Student: How does an antibody grip a site that mixes acidic side chains, small hydrophobic patches and strand backbone? The target is a BolA family transcriptional regulator.

Target: MAMAATDIERLIKEAFPDAVVVIEDLAGDGDHYSARVTSQAFAGKSRVQQHQMVYSALKGQMGGVLHALALETSLPK

Starting Fv: VH: EVQLQESGPGLVKPGGSLSLSCAASGFTFTNFLMSWVRQTPERGLEWVAYIEERGKKSYAPSTVKGRFTVSRDNAKNTLYLQMNSLTSEDTAVYYCAAVDLGTFIGFEYWGQGTLVTVSS VL: DIQMTQSPASLSASVGDRVTITCRASENIDYRLAWYQQKPGKSPKLLVYNIDRLEEGVPSRFSGSGSGTDFSLTISSLQPEDFATYYCQHLKGFTSTFGSGTKLEIK

Predicted starting complex, target first:
């Protein structure tokens, strides 16, 4: 993976300024990550659409991240 | 339509070896963490191994220590399990299972299972 | 090695009953907790993931709860088709352990 967890979080927050982002290194290998992303931007969107929105936020900065980043998306309380 | 199909059942004597395969279709194979899970009525479900898209492996430590090798052929969309030095404790139904690396929520897809019997 | 302790091992209940199955991890597994249903002769089916999120197509009478080390699966109004064995599972890291299972029998 070309980017650190902090870089992934930064790009997501740039696209969704209200987002709460929690990143996990799934295998302890610095190579497979999970991101839990909470944002009002997801209102009215399907899970697939929400994931596509997050992946799009990363597309211009990271090659190959899509199959190394697991997503869980949700609305704020 | 997602399908996972394990190789046919096997009968082997204690101390013997057996190789299992699982053919996958209906999804992009390299987007999935592939796994073997086995089951007996007495012990229930028992995770055996994971293998990630680039071949890094993880094994259940106490059950398969050094006797089992998981592998995958991404060109053939196939998962493998090589089992050596088998004992009666290894008699079980073996499932092929998959975790989507894009969600990582659990085993969403399962094969039908294949029976491995280790008996004298 | 993380142990998953399920309780009870078996349970009998009537249609319409509320039932709760519990699962305890030997150490904190964060939110990486899943529940599976398995009917006789079938492969397991994912019901609940990340503690409390229902998999697509799972009836709303199923719910998950808990945190840290203590987790529960609840069926609010038991139906005849809910006769099955239920397993919890942790997915912390690229390792996993299943609970021993709970066999739910319908009276």
């Amino acid at each position: 993976m070309a980017m650190a967890a902090t870089d992934i979080e930064r790009l997501i927050k740039e696209a969704f300024p209200d987002a709460v982002v929690v990143i996990e290194d799934l295998a302890g290998d610095g190579d497979h990550y999970s991101a839990r992303v909470t944002s009002q931007a997801f209102a009215g969107k399907s899970r697939v659409q929400q994931h596509q929105m997050v992946y799009s936020a990363l597309k211009g900065q990271m090659g190959g991240v899509l199959h190394a980043l697991a997503l869980e998306t949700s609305l704020p309380k | 339509e997602v399908q996972l199909q394990e190789s046919g059942p096997g009968l082997v004597k204690p101390g013997g070896s057996l190789s299992l395969s699982c053919a996958a279709s209906g999804f992009t194979f390299t987007n999935f963490l592939m796994s073997w899970v086995r089951q007996t009525p007495e012990r229930g479900l028992e995770w055996v191994a994971y293998i990630e898209e680039r071949g890094k492996k993880s094994y259940a430590p106490s059950t398969v220590k050094g006797r089992f090798t998981v592998s995958r052929d991404n060109a053939k969309n196939t998962l493998y399990l090589q089992m050596n030095s088998l004992t009666s404790e290894d008699t079980a139904v073996y499932y092929c299972a998959a975790v989507d690396l894009g969600t990582f929520i659990g085993f969403e897809y399962w094969g039908q299972g294949t029976l491995v019997t280790v008996s004298s | 090695d993380i142990q998953m302790t399920q309780s009870p091992a078996s349970l009998s209940a009537s249609v319409g009953d509320r039932v709760t199955i519990t699962c305890r991890a030997s150490e904190n597994i964060d939110y990486r907790l899943a529940w599976y249903q398995q009917k006789p002769g079938k492969s397991p089916k994912l019901l609940v993931y990340n503690i409390d999120r229902l998999e697509e197509g799972v009836p709303s009478r199923f719910s998950g709860s808990g945190s840290g080390t203590d987790f529960s699966l609840t069926i609010s109004s038991l139906q005849p088709e809910d006769f099955a064995t239920y397993y919890c599972q942790h997915l912390k890291g690229f390792t996993s352990t299943f609970g021993s299972g709970t066999k739910l029998e319908i009276k």

Tutor: It has to reconcile charge, packing and hydrogen bonding. All structures and outcomes here are model predictions, so experiments might show something different. Numbering is sequential along each chain. Binder residues carry VH or VL, and the rest are the target's. Each round starts from the incumbent, the best design so far.

Student: What do VH E52->D and VL Y31->H do?

Tutor: They give a predicted gain and are kept. VL H31 hydrogen-bonds to E72 where the tyrosine bonded to E24, and still rests against R36. The shorter VH D52 stays near D29 but clears D31, perhaps easing repulsion. Either mutation could be responsible.

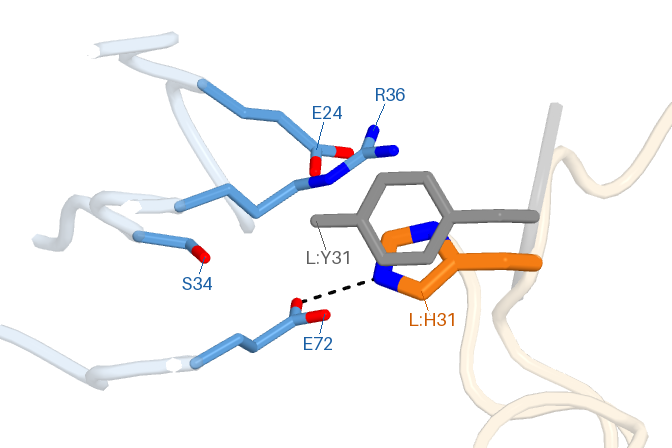
VL Y31->H near E24, R36 and E72, with the old side chain gray, the new one orange and target residues blue. Dashes in these pictures mark polar contacts in a single prediction; only those that persist from model to model count as bonds in the text.

Student: And VL R32->S with VL G93->S?

Tutor: That is a predicted loss, with no reliable placement of the antibody. VL G93 only grazes the target, so the likelier cause is removing VL R32's salt bridges to E24 and E72 and its hydrogen bond to S34.

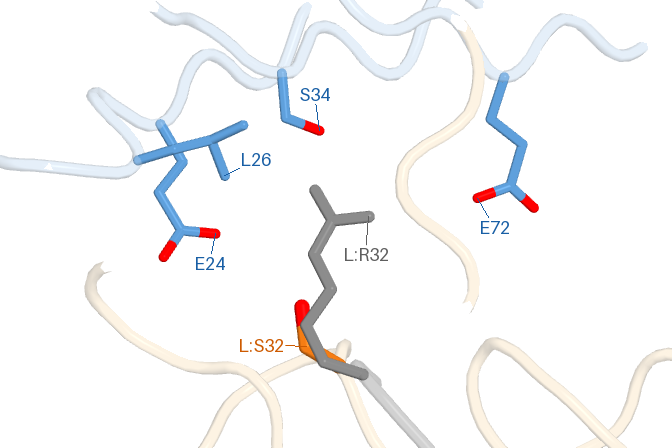
VL R32->S near E24, S34 and E72.

Student: What about VH R54->K and VH T103->S?

Tutor: The prediction is essentially unchanged, and the incumbent stays. Lysine preserves the salt bridge to D31, while serine, like threonine, hardly meets the target.

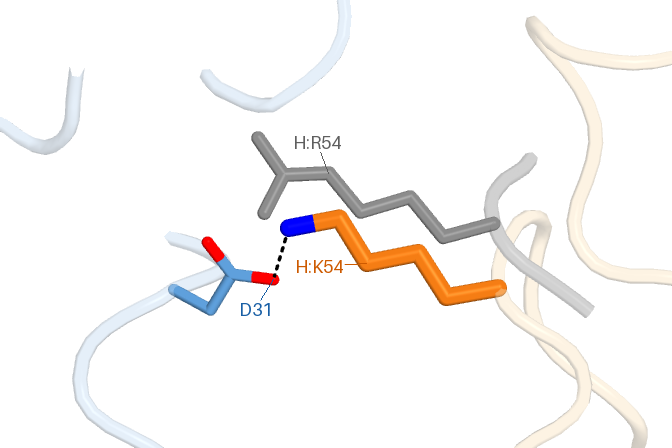
VH R54->K beside D31.

Student: How does VH L101->S fare?

Tutor: It brings a large predicted loss. The leucine's backbone hydrogen-bonds to that of A70, but with serine no dependable complex emerges. Serine has the same backbone groups, so leucine's side chain may help position the loop.

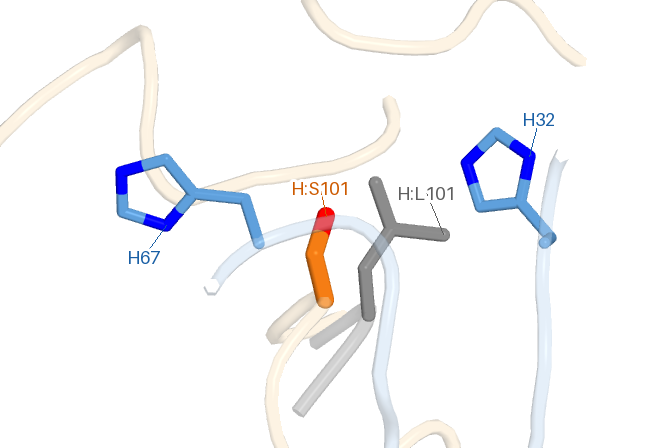
VH L101->S near H32 and H67.

Student: And VH G102->R?

Tutor: A predicted gain makes this the incumbent. The backbone hydrogen bond to L71 survives, and arginine lies against Y55, plausibly adding packing that glycine cannot offer.

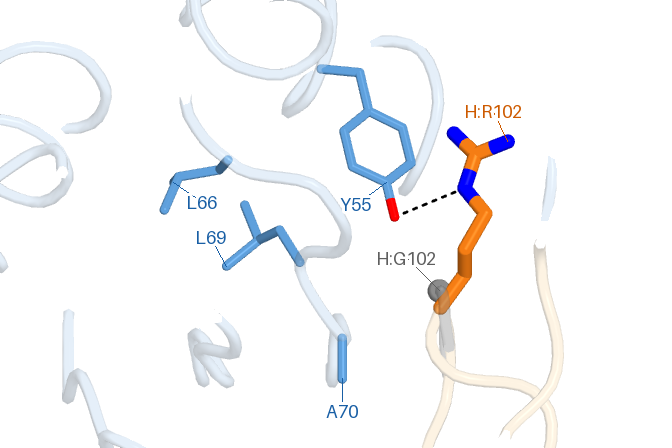
VH G102->R near Y55, L66 and L69.

Student: What follows from VH K56->R with VL Y49->D?

Tutor: A large predicted loss follows, leaving the binding geometry uncertain. In the incumbent, VH K56 pairs with D29 and framework residue VL Y49 skims R47. Replacing a framework aromatic with a charge might unsettle nearby loops, but neither mutation is isolated.

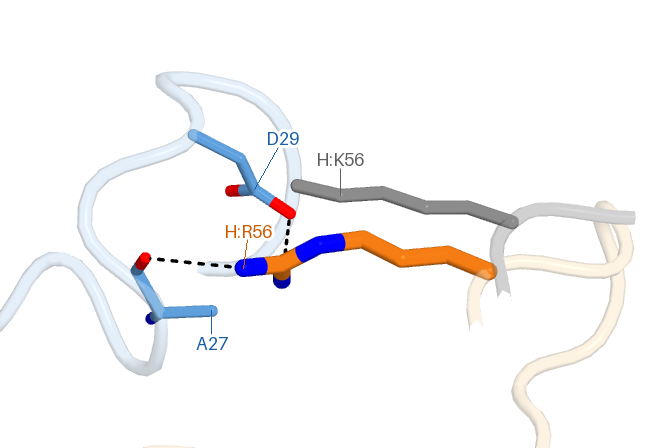
VH K56->R near A27 and D29.

Student: How about VH D52->N and VL R32->F?

Tutor: The predicted loss is large, with no trustworthy pose. Asparagine removes a negative charge near D29, which seems harmless. Phenylalanine cannot reproduce VL R32's bonds to E24 and S34, making it the stronger suspect.

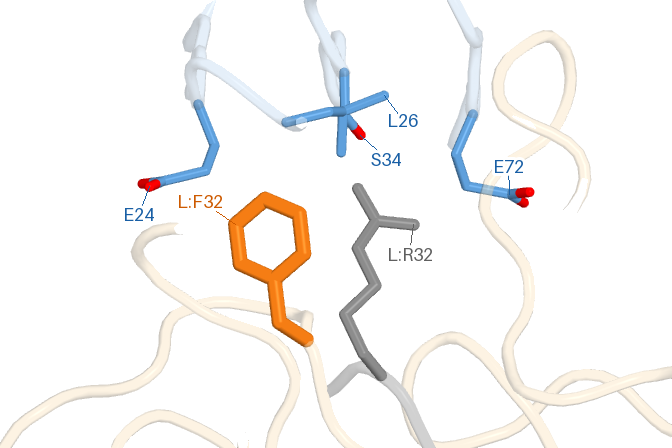
VL R32->F near E24, S34 and E72.

Student: And VH K57->R with VL N50->H?

Tutor: Both carry forward on a predicted gain. VL H50 packs against E72, which asparagine scarcely reaches. VH position 57 makes no consistent contact either way, so the histidine is the more visible explanation, though an unproven one.

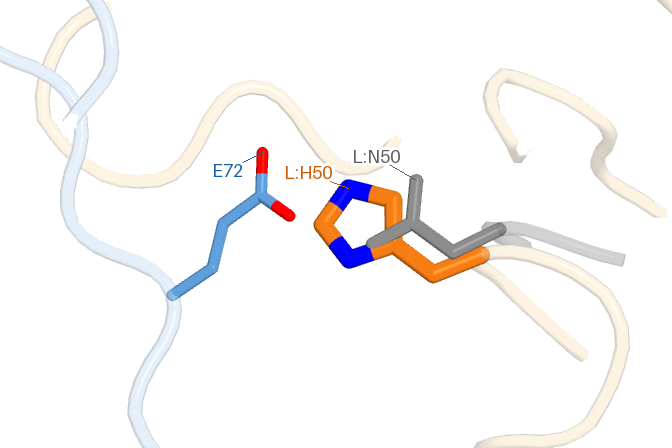
VL N50->H beside E72.

Student: What does VL D30->N do?

Tutor: It leaves the prediction about level and is not adopted. Asparagine removes a like charge near E24 but makes little contact, suggesting that this repulsion costs little.

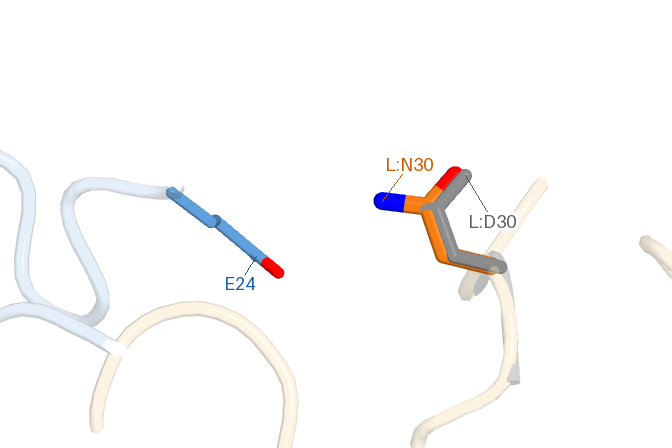
VL D30->N beside E24.

Student: And VH T103->R?

Tutor: This round yields a predicted gain and a new incumbent. Threonine brushes R47, H51, A70 and L71, whereas arginine sits near the similarly positive R47. The contacts do not explain the improvement.

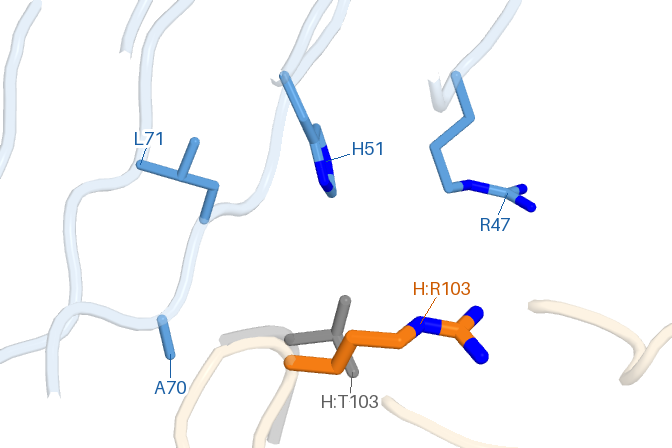
VH T103->R near R47, H51, A70 and L71.

Student: What happens with VH R103->K and VL F94->L?

Tutor: They cause a large predicted loss. VL F94 covers L26, A27 and H32, but leucine retains only A27. The lysine merely grazes A70, and VH L101 loses its backbone bond there. Both mutations may contribute.

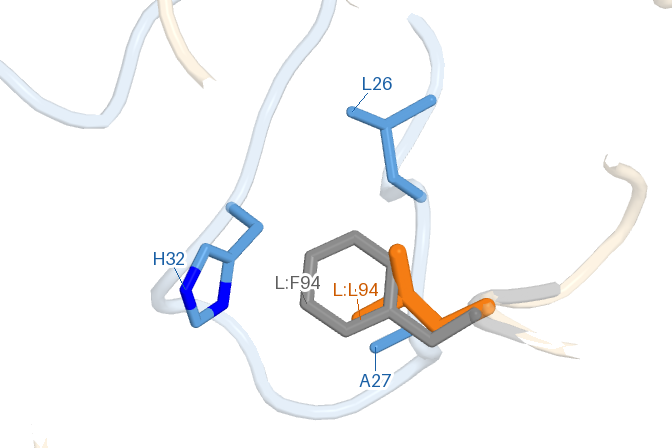
VL F94->L near L26, A27 and H32.

Student: And VH R103->A with VL Y49->W?

Tutor: Here too the predicted loss is large. Alanine removes the like charge near R47, and tryptophan touches that residue as faintly as tyrosine does. VL R53 loses its hydrogen bond to the T73 backbone, but the contacts leave the size of the drop unexplained.

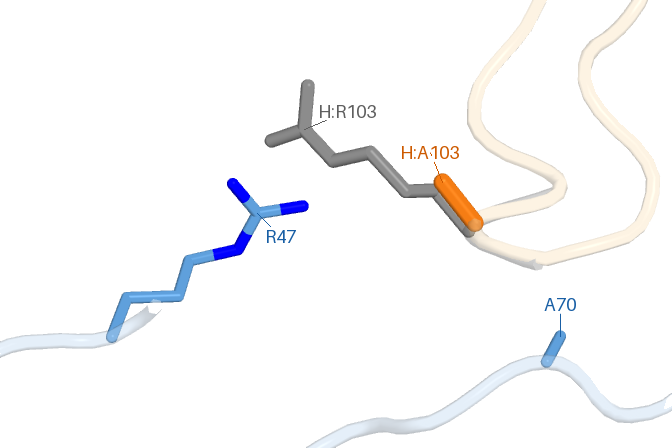
VH R103->A near R47 and A70.

Student: How do VH R54->H and VH F104->N fare?

Tutor: They come out as a predicted loss. The salt bridge to D31 becomes a hydrogen bond, and acidic VH E53 now lies near D31. Asparagine still meets L26 but probably suits it less than phenylalanine. New contacts elsewhere with H67 and Y55 apparently do not compensate.

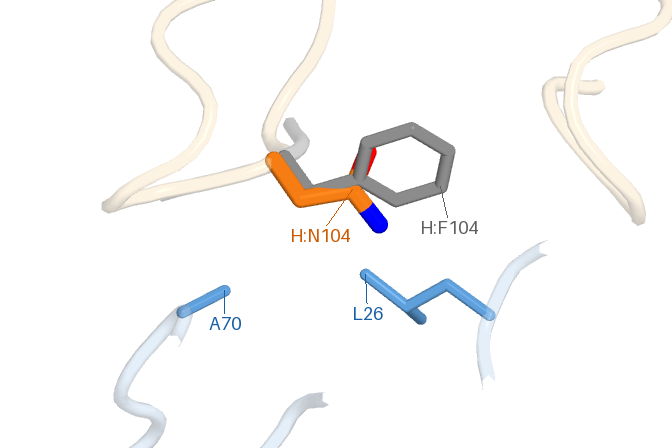
VH F104->N near L26 and A70.

Student: What about VH R102->W?

Tutor: It produces a predicted loss. Tryptophan spreads over Y55, H67, A68 and L69, yet the backbone bond to L71 disappears, as does VH L101's to A70. Backbone pairing seems worth more than the added surface.

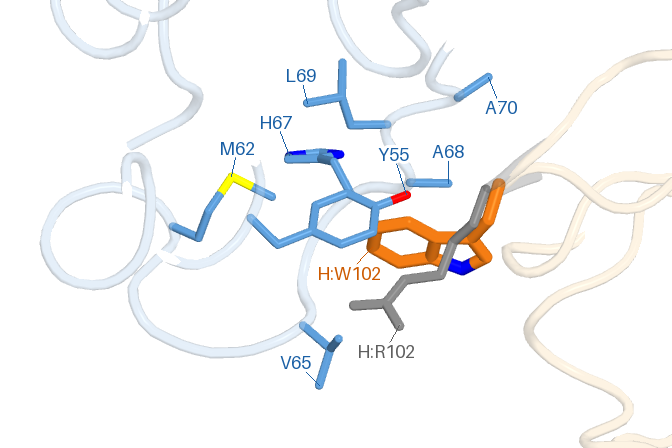
VH R102->W near Y55, H67, A68 and L69.

Student: And VH K56->G with VL H31->Y?

Tutor: The result is a predicted loss. Tyrosine keeps R36 but gives up histidine's contacts with E72, and VL R32's bridge to E72 also goes, although VL H50 and VL R53 gain contacts there. VH K56 by now only skims A27 and D29, and glycine makes no stable contact, so the VL change looks more influential.

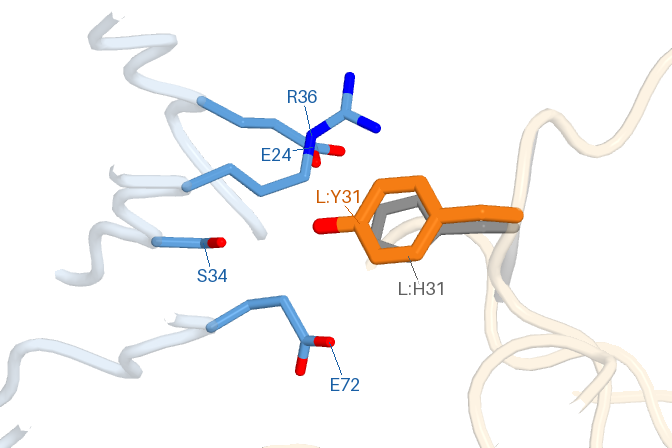
VL H31->Y near E24, R36 and E72.

Student: What does VL F94->G do?

Tutor: On its own it gives a large predicted loss. Glycine gains a backbone hydrogen bond to L26, but the ring's packing against L26, A27 and H32 vanishes, along with VL R53's bond to T73. The ring appears to be an anchor.

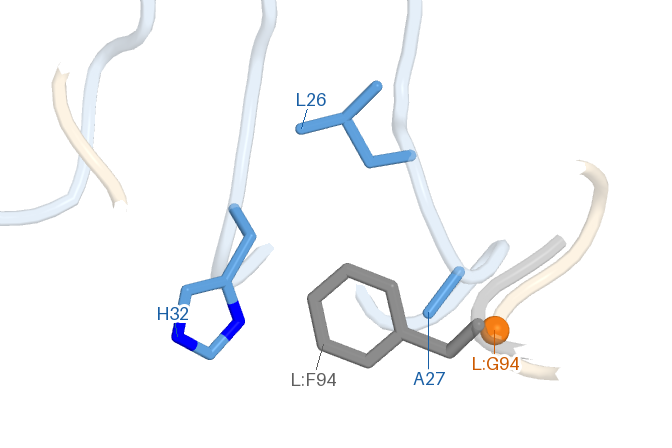
VL F94->G near L26, A27 and H32.

Student: And VH L101->P?

Tutor: The design suffers a large predicted loss. Leucine rests on H32 and pairs with the A70 backbone, whereas proline makes only glancing contacts, and VL F94 slips off L26. Proline's rigid ring and missing amide hydrogen probably disrupt the pairing.

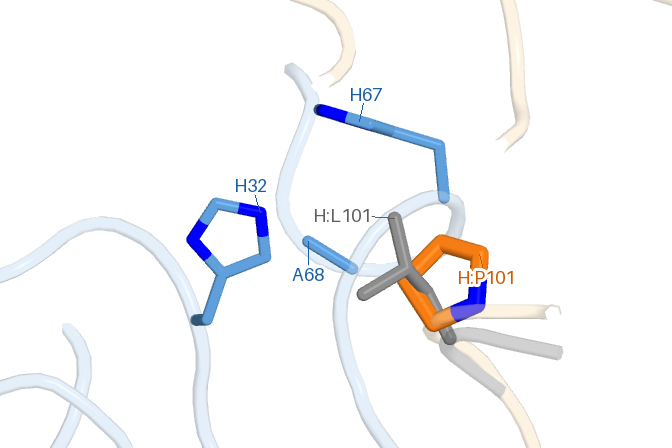
VH L101->P near H32, H67 and A68.

Student: What about VH R54->K with VH R102->G?

Tutor: That pair is a predicted loss, although the D31 salt bridge and the L71 backbone bond both persist. Earlier rounds point toward the missing arginine side chain at VH 102, but these contacts do not show why.

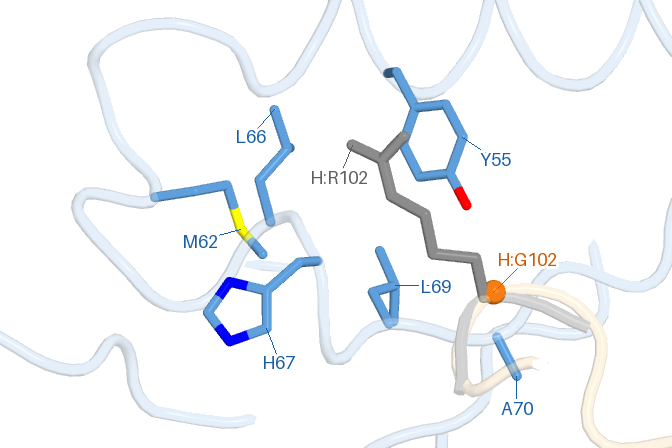
VH R102->G near Y55, L66 and L69.

Student: Which design comes out best overall?

Tutor: The incumbent carrying VH E52->D, VH K57->R, VH G102->R, VH T103->R, VL Y31->H and VL N50->H. It shows a large predicted gain over the start, with a confidently modelled interface.

Its sequence: VH: EVQLQESGPGLVKPGGSLSLSCAASGFTFTNFLMSWVRQTPERGLEWVAYIDERGKRSYAPSTVKGRFTVSRDNAKNTLYLQMNSLTSEDTAVYYCAAVDLRRFIGFEYWGQGTLVTVSS VL: DIQMTQSPASLSASVGDRVTITCRASENIDHRLAWYQQKPGKSPKLLVYHIDRLEEGVPSRFSGSGSGTDFSLTISSLQPEDFATYYCQHLKGFTSTFGSGTKLEIK

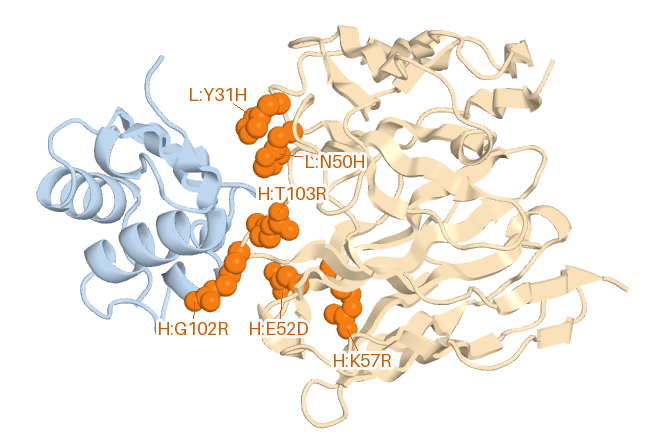
The whole final complex, with the target pale blue, the binder pale orange and side chains that differ from the start as orange spheres.

Student: So what does this target want from a binder?

Tutor: The predictions favor a VH CDR3 that pairs its backbone with A70 and L71, using leucine at VH 101 and arginine at VH 102. They also prefer arginine at VH 103, for unclear reasons. Aromatic packing around L26 comes from VL F94 and, on less direct evidence, VH F104.

The acidic patches appear to want positive partners: VL R32 for E24 and E72, and arginine or perhaps lysine at VH 54 for D31. Histidines at VL 31 and VL 50 beside E72 and aspartate at VH 52 accompany predicted gains, though only in paired mutations.

The predictions argue against shrinking VL F94, putting serine or proline at VH 101, or accepting bulk at VH 102 at the cost of backbone bonds. More tentatively, they discourage removing the charge of VL R32 or replacing VL Y49.